# Design review: a minibinder for a DUF6438 domain protein

Target, a DUF6438 domain-containing protein from Alteromonadales: MVADSPTKAQVISFSRGTCYGTCPVYDFYIFPDDNFVFIGHAHVIKMGAYRGTLEKGTYKSLINLVDNNNFLKLSRIGYFGKSHSKEATFKCGSYKTDHSTVSIGIQLQEAELEVTHNLGCSDFPEEQVIVNMFAKFEQVVVLNGKGLI

Starting design, a 66-residue minibinder: MKHDKKEDKDVEEIDFDELFQVLYEYLKSKDGPEHAAEALLEFLFRMMSRGGYDDFAEFFYKRFAQ

Predicted starting complex, target first:
């Protein structure tokens, strides 16, 4: 149960990290009043920091999206990629190096919940749910006609 | 793109001073200054941990480095 009360969630983030090649690298933050901050780091249309406002209700719809996809349960694992610890229990069914990571983060008052997917990690039970959730999230926050990426 | 504080665009460029101020004031207004400071530090750490460090390094260099 991740931020099942909108008054408890303060910020939602969506981020893409570096890869081998020319993938977009950015951080996106949205707040309960639908204001956002975008930080473009590489291979995006808007380089640097920007602010704006998404359509009213967008923040709430993103909370609903992550709730509908069991984000809290996913965040218990948190990192869907190759572990560097021998004690780790999560394992990719297949793994390729040099792929970017994609993350959704939810800032609560006393904690941050995060799900990160290393795109080189595949063939695991949660894969399709995570890929679909992240794609819908990105479509709403950055692939929305505001010219960010 | 150069900062432009008067256009009618959907999106406005801001520098890192403005970024810090916007994030801090928003978080402070919701949870008080101590929690806002903690949340801002989490954002800064996340920014430094991601790729594209040039924007943060440039900000830091202009503000603090000699």
């Amino acid at each position: 149960m991740v931020a099942d009360s909108p008054t408890k969630a303060q910020v939602i983030s969506f981020s893409r990290g570096t890869c081998y090649g020319t993938c977009p690298v950015y951080d996106f933050y949205i707040f309960p009043d639908d204001n956002f901050v975008f930080i473009g780091h590489a291979h995006v249309i808007k380089m640097g920091a920007y602010r704006g406002t998404l359509e009213k209700g967008t923040y709430k719809s993103l909370i609903n999206l992550v709730d509908n996809n069991n984000f809290l349960k996913l965040s218990r694992i948190g990192y869907f990629g190759k572990s560097h610890s021998k004690e780790a229990t999560f394992k990719c069914g297949s793994y390729k190096t040099d792929h970017s990571t994609v993350s959704i983060g939810i800032q609560l008052q006393e904690a941050e919940l995060e799900v990160t997917h290393n795109l080189g990690c595949s063939d695991f039970p949660e894969e399709q749910v995570i890929v679909n959730m992240f794609a819908k999230f990105e479509q709403v926050v950055v692939l929305n006609g505001k010219g960010l990426i | 793109m150069k900062h432009d504080k008067k256009e009618d665009k959907d999106v406005e460029e801001i520098d890192f001073d403005e970024l810090f101020q916007v994030l801090y004031e928003y978080l402070k207004s919701k949870d008080g200054p101590e929690h806002a400071a903690e949340a801002l530090l989490e954002f800064l750490f996340r920014m430094m941990s991601r790729g594209g460090y040039d924007d943060f390094a440039e900000f830091f260099y202009k503000r603090f480095a000699q």

The site lay mainly on the target's β-strands, where Tyr29, Phe31, Val37 and Ile39 offered nonpolar surface and Glu112 and Glu114 offered negative charge. The binder paired a short strand with target residues Ala49 to Arg51 and laid its second and third helices against the site.

All structures and outcomes here came from computational prediction, and real binding may differ. Each design was made by mutating the incumbent, the best binder up to that point.

1. The Arg46→Gln variant was built from the starting design and was predicted to be the weaker binder. Arg46, on the third helix, had rested against the target's Glu112 and formed a salt bridge with it. Glutamine is shorter and neutral, so losing that charge pair was the likely cost, although the variant could not be placed reliably on the target.

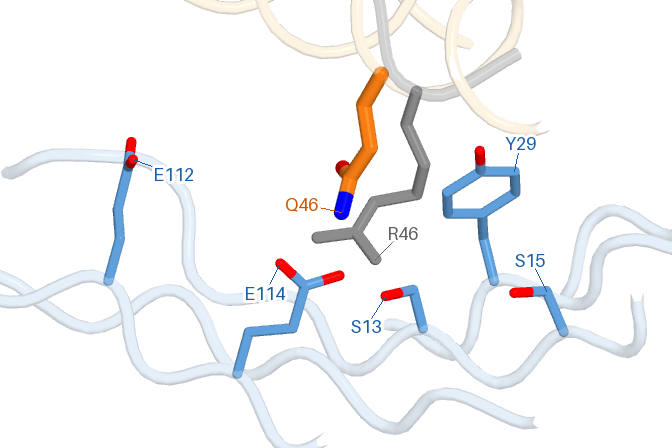
Arg46→Gln near target Glu112 and Glu114, with the old side chain gray, the new one orange and target residues blue. Dashes in these pictures mark polar contacts in a single prediction; the discussion ignores those that don't recur across predictions.

2. In simulations of the complex, the Tyr26→Glu variant was predicted to bind more favorably, and it became the incumbent. Tyr26, on the second helix, had lain against the target's Phe31 and Pro32. Glutamate kept the Phe31 contact and added a hydrogen bond to target Asn35. That bond may have outweighed its closeness to the like-charged target Asp33 and two losses elsewhere: binder Glu12's salt bridge to Arg51 and binder Leu19's contact with Ile39.

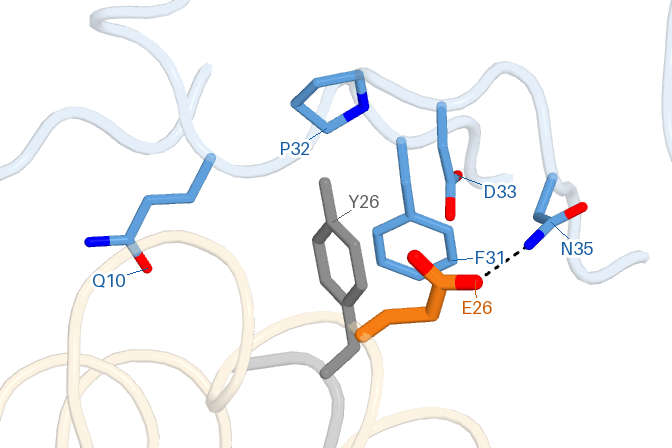
Tyr26→Glu beside target Phe31, Pro32, Asp33 and Asn35.

3. Predicted binding strength for Glu12→Arg, Leu23→Ile, Glu42→Leu and Met47→Phe together seemed lower than for the incumbent. Arg12 kept the backbone pairing with target Arg51 but brought two positive charges together, and Ile23 only grazed target Phe31, where leucine had packed properly. These changes plausibly outweighed Phe47's closer contact with target Ile39 and Leu42's removal of a negative charge near target Glu112.

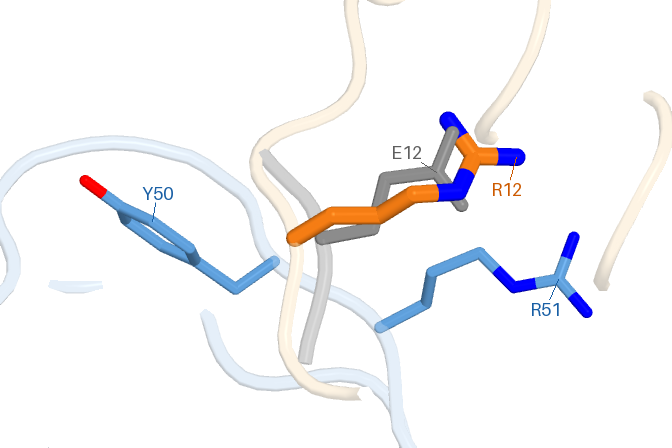
Glu12→Arg beside target Tyr50 and Arg51.

4. Combining Leu19→Ile, Asp31→Glu, Ala39→Gln and Glu42→Leu gave a predicted loss in affinity. Leu19 had packed against the target's Val37, and Asp31 had hydrogen-bonded to its Gln109, while Ala39 skimmed its Gln107 and Glu42 sat near its Glu112. Altered branching at 19 or extra length at 31 could have spoiled a fit, but no dependable model of the complex emerged to check this.

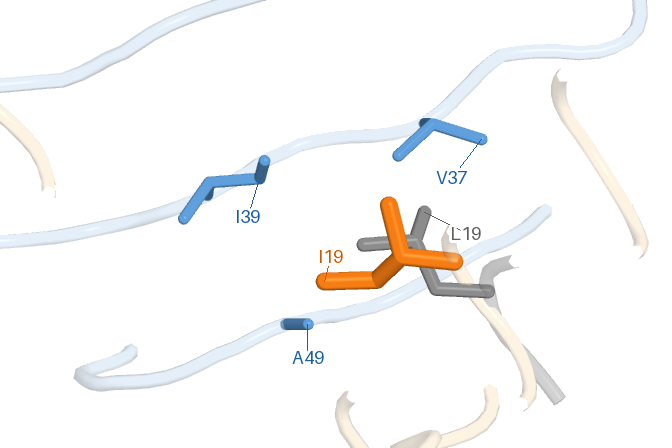
Leu19→Ile with target Val37, Ile39 and Ala49.

5. Scoring Glu12→Trp, Ile14→Thr, Glu42→Tyr and Arg50→Lys suggested much poorer predicted binding. The binding geometry became uncertain. Binder residues 12 and 14 had made the backbone hydrogen bonds to target Arg51 and Ala49, and threonine offered less nonpolar surface than Ile14. Lysine kept the charge with which Arg50 had paired with target Glu114, and Tyr42 removed a charge near target Glu112. No single mutation could be blamed.

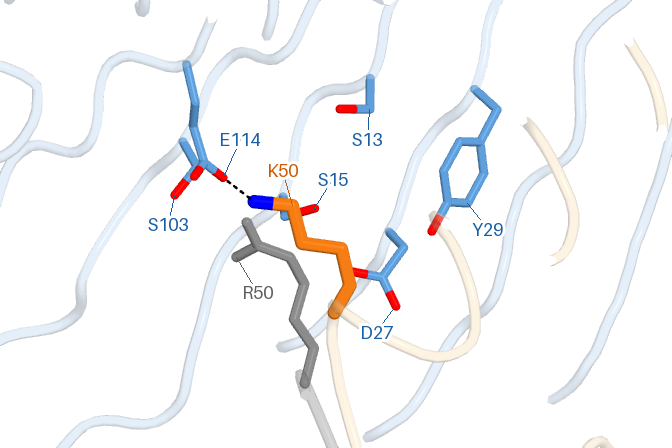
Arg50→Lys near target Ser15, Asp27, Ser103 and Glu114.

6. The Val22→Ala variant was predicted to be a far weaker binder than the incumbent, and it found no well-defined position on the target. Val22, on the second helix, had leaned on the target's Arg51. That contact alone hardly explained so large an effect, and valine may also have supported the binder's own packing.

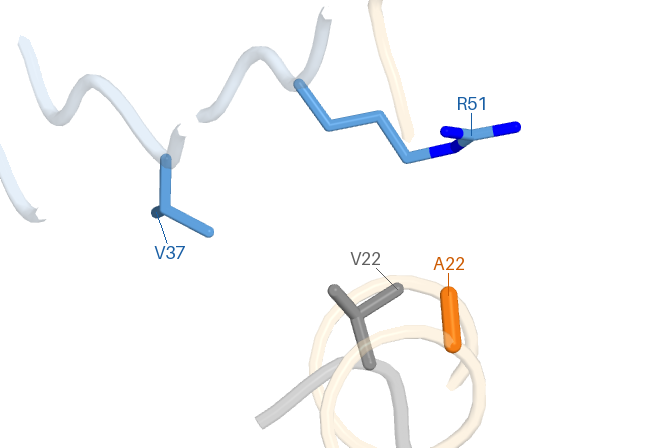
Val22→Ala between target Val37 and Arg51.

7. In simulations, the variant with Asp10→Pro, Glu13→Asn, Leu19→Tyr and Phe43→Leu was predicted to bind far less favorably. Asp10 had formed a salt bridge with the target's Lys146, and the other three had packed against its Tyr50, Val37 and Tyr29, respectively. The mutations removed that charge, shortened two side chains and enlarged a third. Without a trustworthy complex, their effects could not be separated.

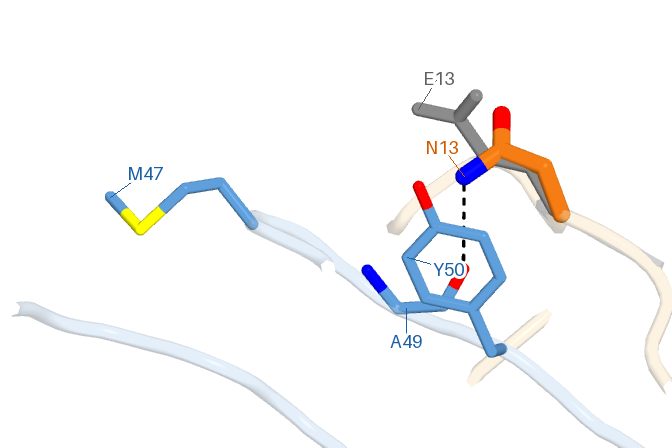
Glu13→Asn with target Met47, Ala49 and Tyr50.

8. Predicted binding strength for Ile14→Tyr seemed far lower than for the incumbent. Ile14, just past the binder's strand, had hydrogen-bonded through its backbone to the target's Ala49 and nestled against Ala49, Tyr50 and Arg51. Tyrosine has the same backbone groups, yet the variant could not be placed with confidence, which suggested that isoleucine's particular shape held this segment in place.

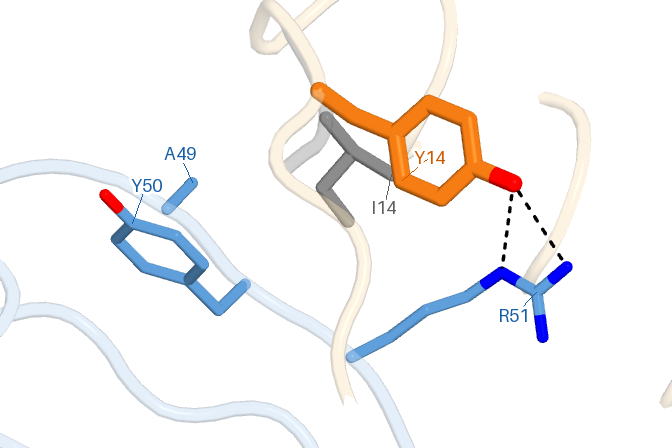
Ile14→Tyr against target Ala49, Tyr50 and Arg51.

9. Val22→Ala, Glu26→Arg and Phe43→Leu together gave a large predicted loss in affinity. The incumbent's contacts at these positions had been with target Arg51, Phe31, Asn35 and Tyr29, and the new ones could not be established. Arg26 might have complemented target Asp33, but Val22→Ala had caused a large loss alone, so little could be learned about the other two mutations.

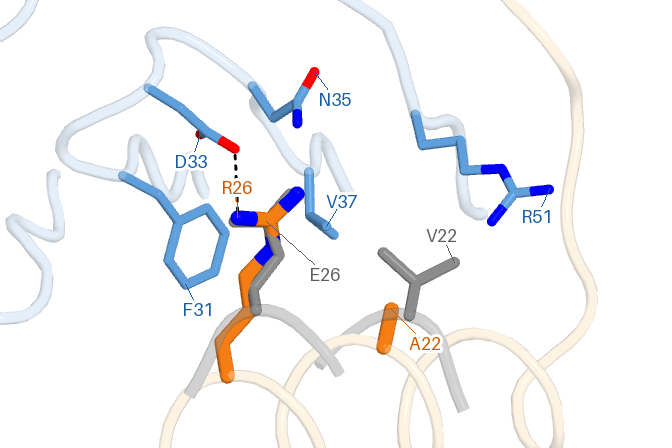
Glu26→Arg and Val22→Ala with target Phe31, Asp33, Asn35, Val37 and Arg51.

10. Scoring Val11→Trp, Glu12→Tyr, Ile14→Trp and Arg46→Gln suggested much poorer binding in the modelled complex. No convincing binding arrangement was found. Three large rings had entered the segment that lay along target Ala49 to Arg51, possibly crowding the strand pairing. The variant also gave up the salt bridge to target Glu112 through a mutation already unfavorable alone.

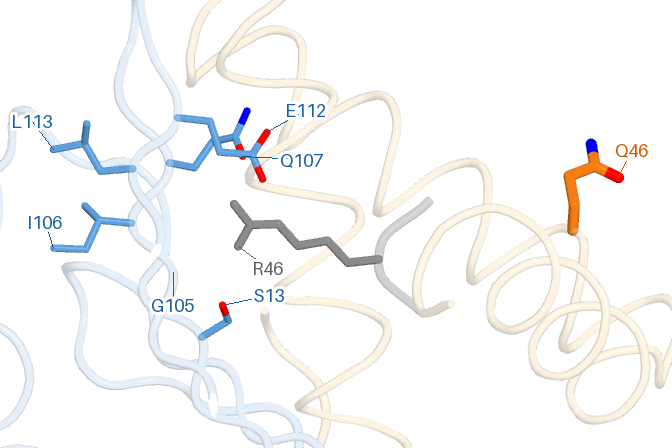
Arg46→Gln near target Gln107 and Glu112, with the variant laid onto the earlier design's pose.

11. The variant with Asp8→Tyr, Asp10→Leu, Val11→Tyr and Val22→Tyr was predicted to be by far the weaker binder. Asp8 had made no lasting contact, but Asp10 had paired with the target's Lys146, Val11 had sat among its Lys46, Tyr50 and Lys146, and Val22 had met its Arg51. The rings may have been too bulky for the valine positions, though the complex was too uncertain to tell.

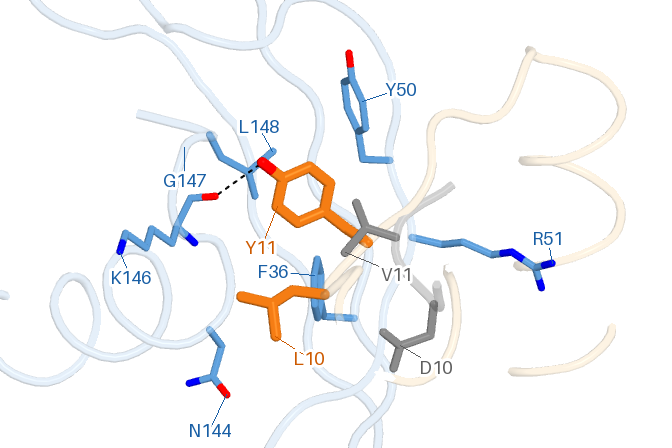
Val11→Tyr and Asp10→Leu near target Phe36, Tyr50 and Lys146.

12. In simulations, the variant with Ile14→Val, Leu19→Met and Met47→Arg was predicted to bind less favorably, and its placement was unresolved. Valine trimmed a carbon from the side chain facing target Ala49 to Arg51, and methionine changed the shape resting on target Val37. Arginine added charge where Met47 had brushed target Ile39. Any of these could have disturbed the nonpolar packing.

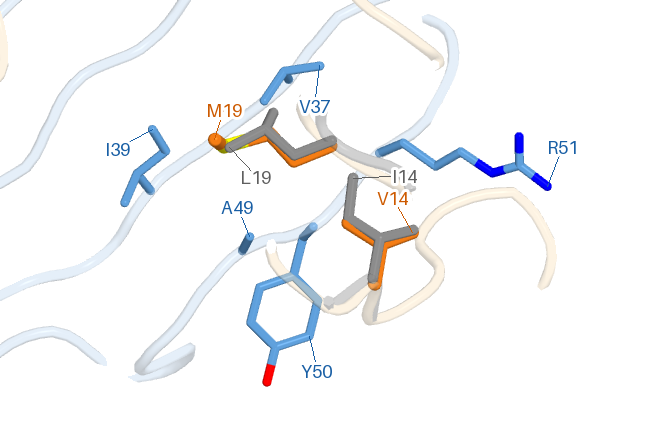
Ile14→Val and Leu19→Met with target Val37, Ile39, Ala49, Tyr50 and Arg51.

13. Predicted binding strength for Asp8→Gln, Glu13→Trp and Ala39→Thr seemed far higher, and this design became the incumbent. Trp13 offered the target's Tyr50 a broad aromatic surface in place of glutamate. Thr39 packed against target Gln107, which alanine had scarcely reached, while Gln8 made only glancing contacts. Elsewhere, binder Glu12 regained its salt bridge to Arg51, binder Phe16 and Leu19 gained contacts with Ala49 and Ile39, respectively, and binder Val22 lost its contact with Arg51. Better packing probably helped, but the credit belonged to the set.

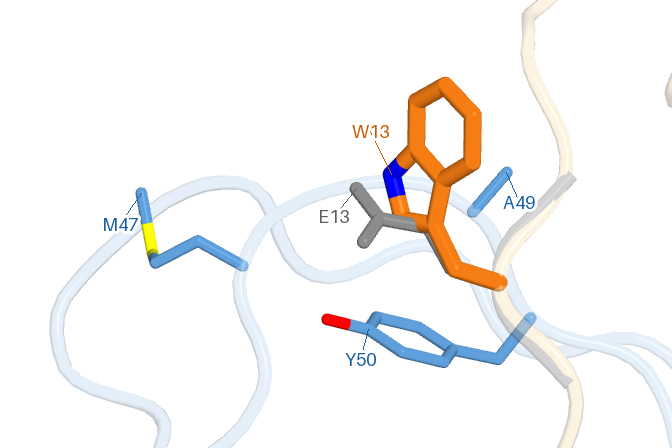
Glu13→Trp beside target Met47, Ala49 and Tyr50.

14. Combining Glu18→Pro, Leu27→His, Glu42→Lys and Met47→Phe gave a large predicted loss in affinity. Glu18 had formed a salt bridge with the target's Arg51, Leu27 had lightly touched its Val11, and Met47 had packed on its Asp27 and Tyr29. Proline removed the charge pair and may have distorted the second helix. Lys42 should have suited target Glu112, but no reliable complex was available to show it.

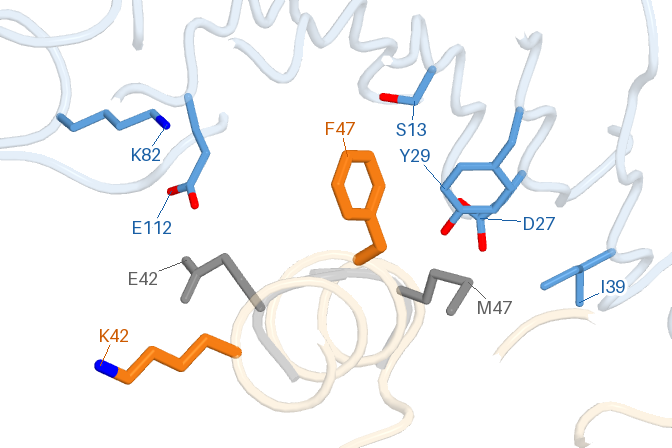
Met47→Phe and Glu42→Lys near target Asp27, Tyr29, Ile39 and Glu112.

15. Scoring Val11→Ile, Glu12→Gln, Lys30→Tyr and Arg50→Lys suggested better predicted binding, making this the incumbent. Ile11 stayed on target Tyr50 but exchanged Lys46 and Lys146 for Phe36 and Gly145, a setting that plausibly suited a nonpolar side chain. Gln12 kept the backbone pairing with target Arg51 without the salt bridge, and Tyr30 took over lysine's contacts with target Gln10 and Pro32. Lys50 kept the bonds to target Ser103 and Glu114 but lost a backbone bond to Thr18. Elsewhere, binder Val22 returned to Arg51, binder His35 bonded to the Gln109 backbone, and binder Asp10 lost its salt bridge to Lys146. No mutation's share of the gain was isolated.

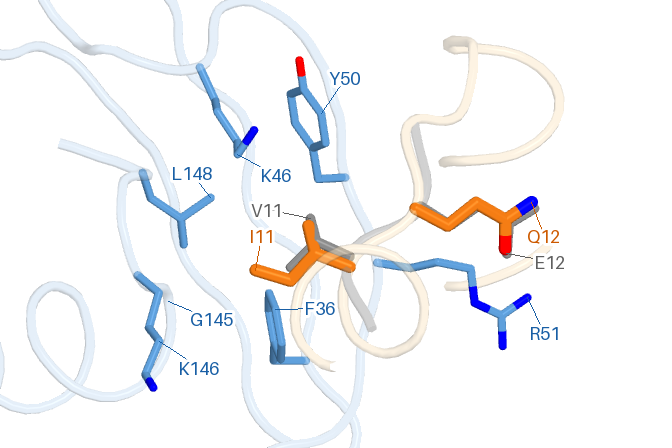
Val11→Ile and Glu12→Gln with target Phe36, Tyr50, Arg51, Gly145 and Lys146.

16. The variant with Glu7→Asn, Leu19→Thr, His35→Glu and Phe56→Tyr was predicted to be much the weaker binder. Thr19 no longer reached target Val37, Glu35 lost the bond to the target's Gln109 backbone, and binder Phe16 came away from target Ile39 and Ala49. These losses apparently outweighed Tyr56's new hydrogen bond to target His41 and added packing by binder Leu27 and Met47. Position 7 made no steady contact in either form.

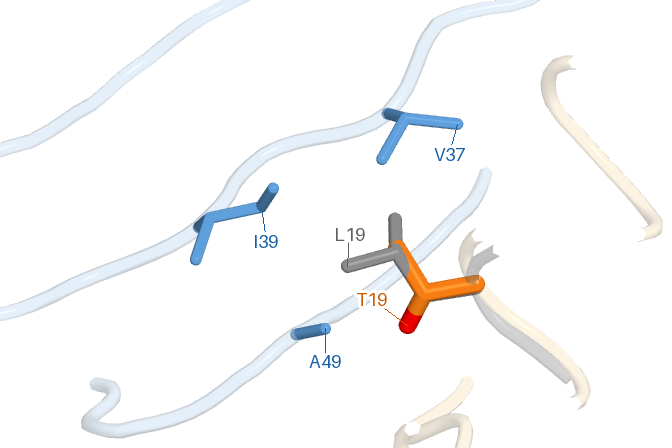
Leu19→Thr with target Val37, Ile39 and Ala49.

Design 15 was the best overall, with a confidently modelled interface and far better predicted binding than the start. It carried Asp8→Gln, Val11→Ile, Glu12→Gln, Glu13→Trp, Tyr26→Glu, Lys30→Tyr, Ala39→Thr and Arg50→Lys.

Final sequence: MKHDKKEQKDIQWIDFDELFQVLYEELKSYDGPEHAAETLLEFLFRMMSKGGYDDFAEFFYKRFAQ

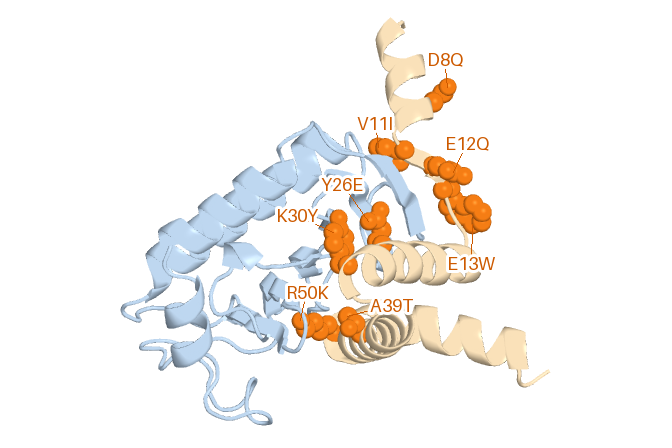
The final complex, with the target pale blue, the binder pale orange and side chains that differ from the start as orange spheres.

Against this target, the predictions favored a binder strand paired with Ala49 to Arg51, with isoleucine at binder positions 11 and 14 and tryptophan at 13 against target Tyr50. On the helices, they favored nonpolar Phe16, Leu19, Leu23, Phe43 and Met47 over the target's Tyr29, Phe31, Val37 and Ile39, with valine kept at 22. The preferred polar contacts were binder Glu26 to target Asn35, binder Arg46 to target Glu112, and a positive residue at binder position 50 to target Glu114. Binder Thr39 against target Gln107 completed the fit.

Single mutations argued against tyrosine at binder position 14, alanine at 22 and glutamine at 46. With less certainty, combined mutations argued against large rings at 11 or 12, positive charge at 12, and replacing Leu19. Salt bridges from positions 10 and 12 appeared dispensable, since the best design had neither.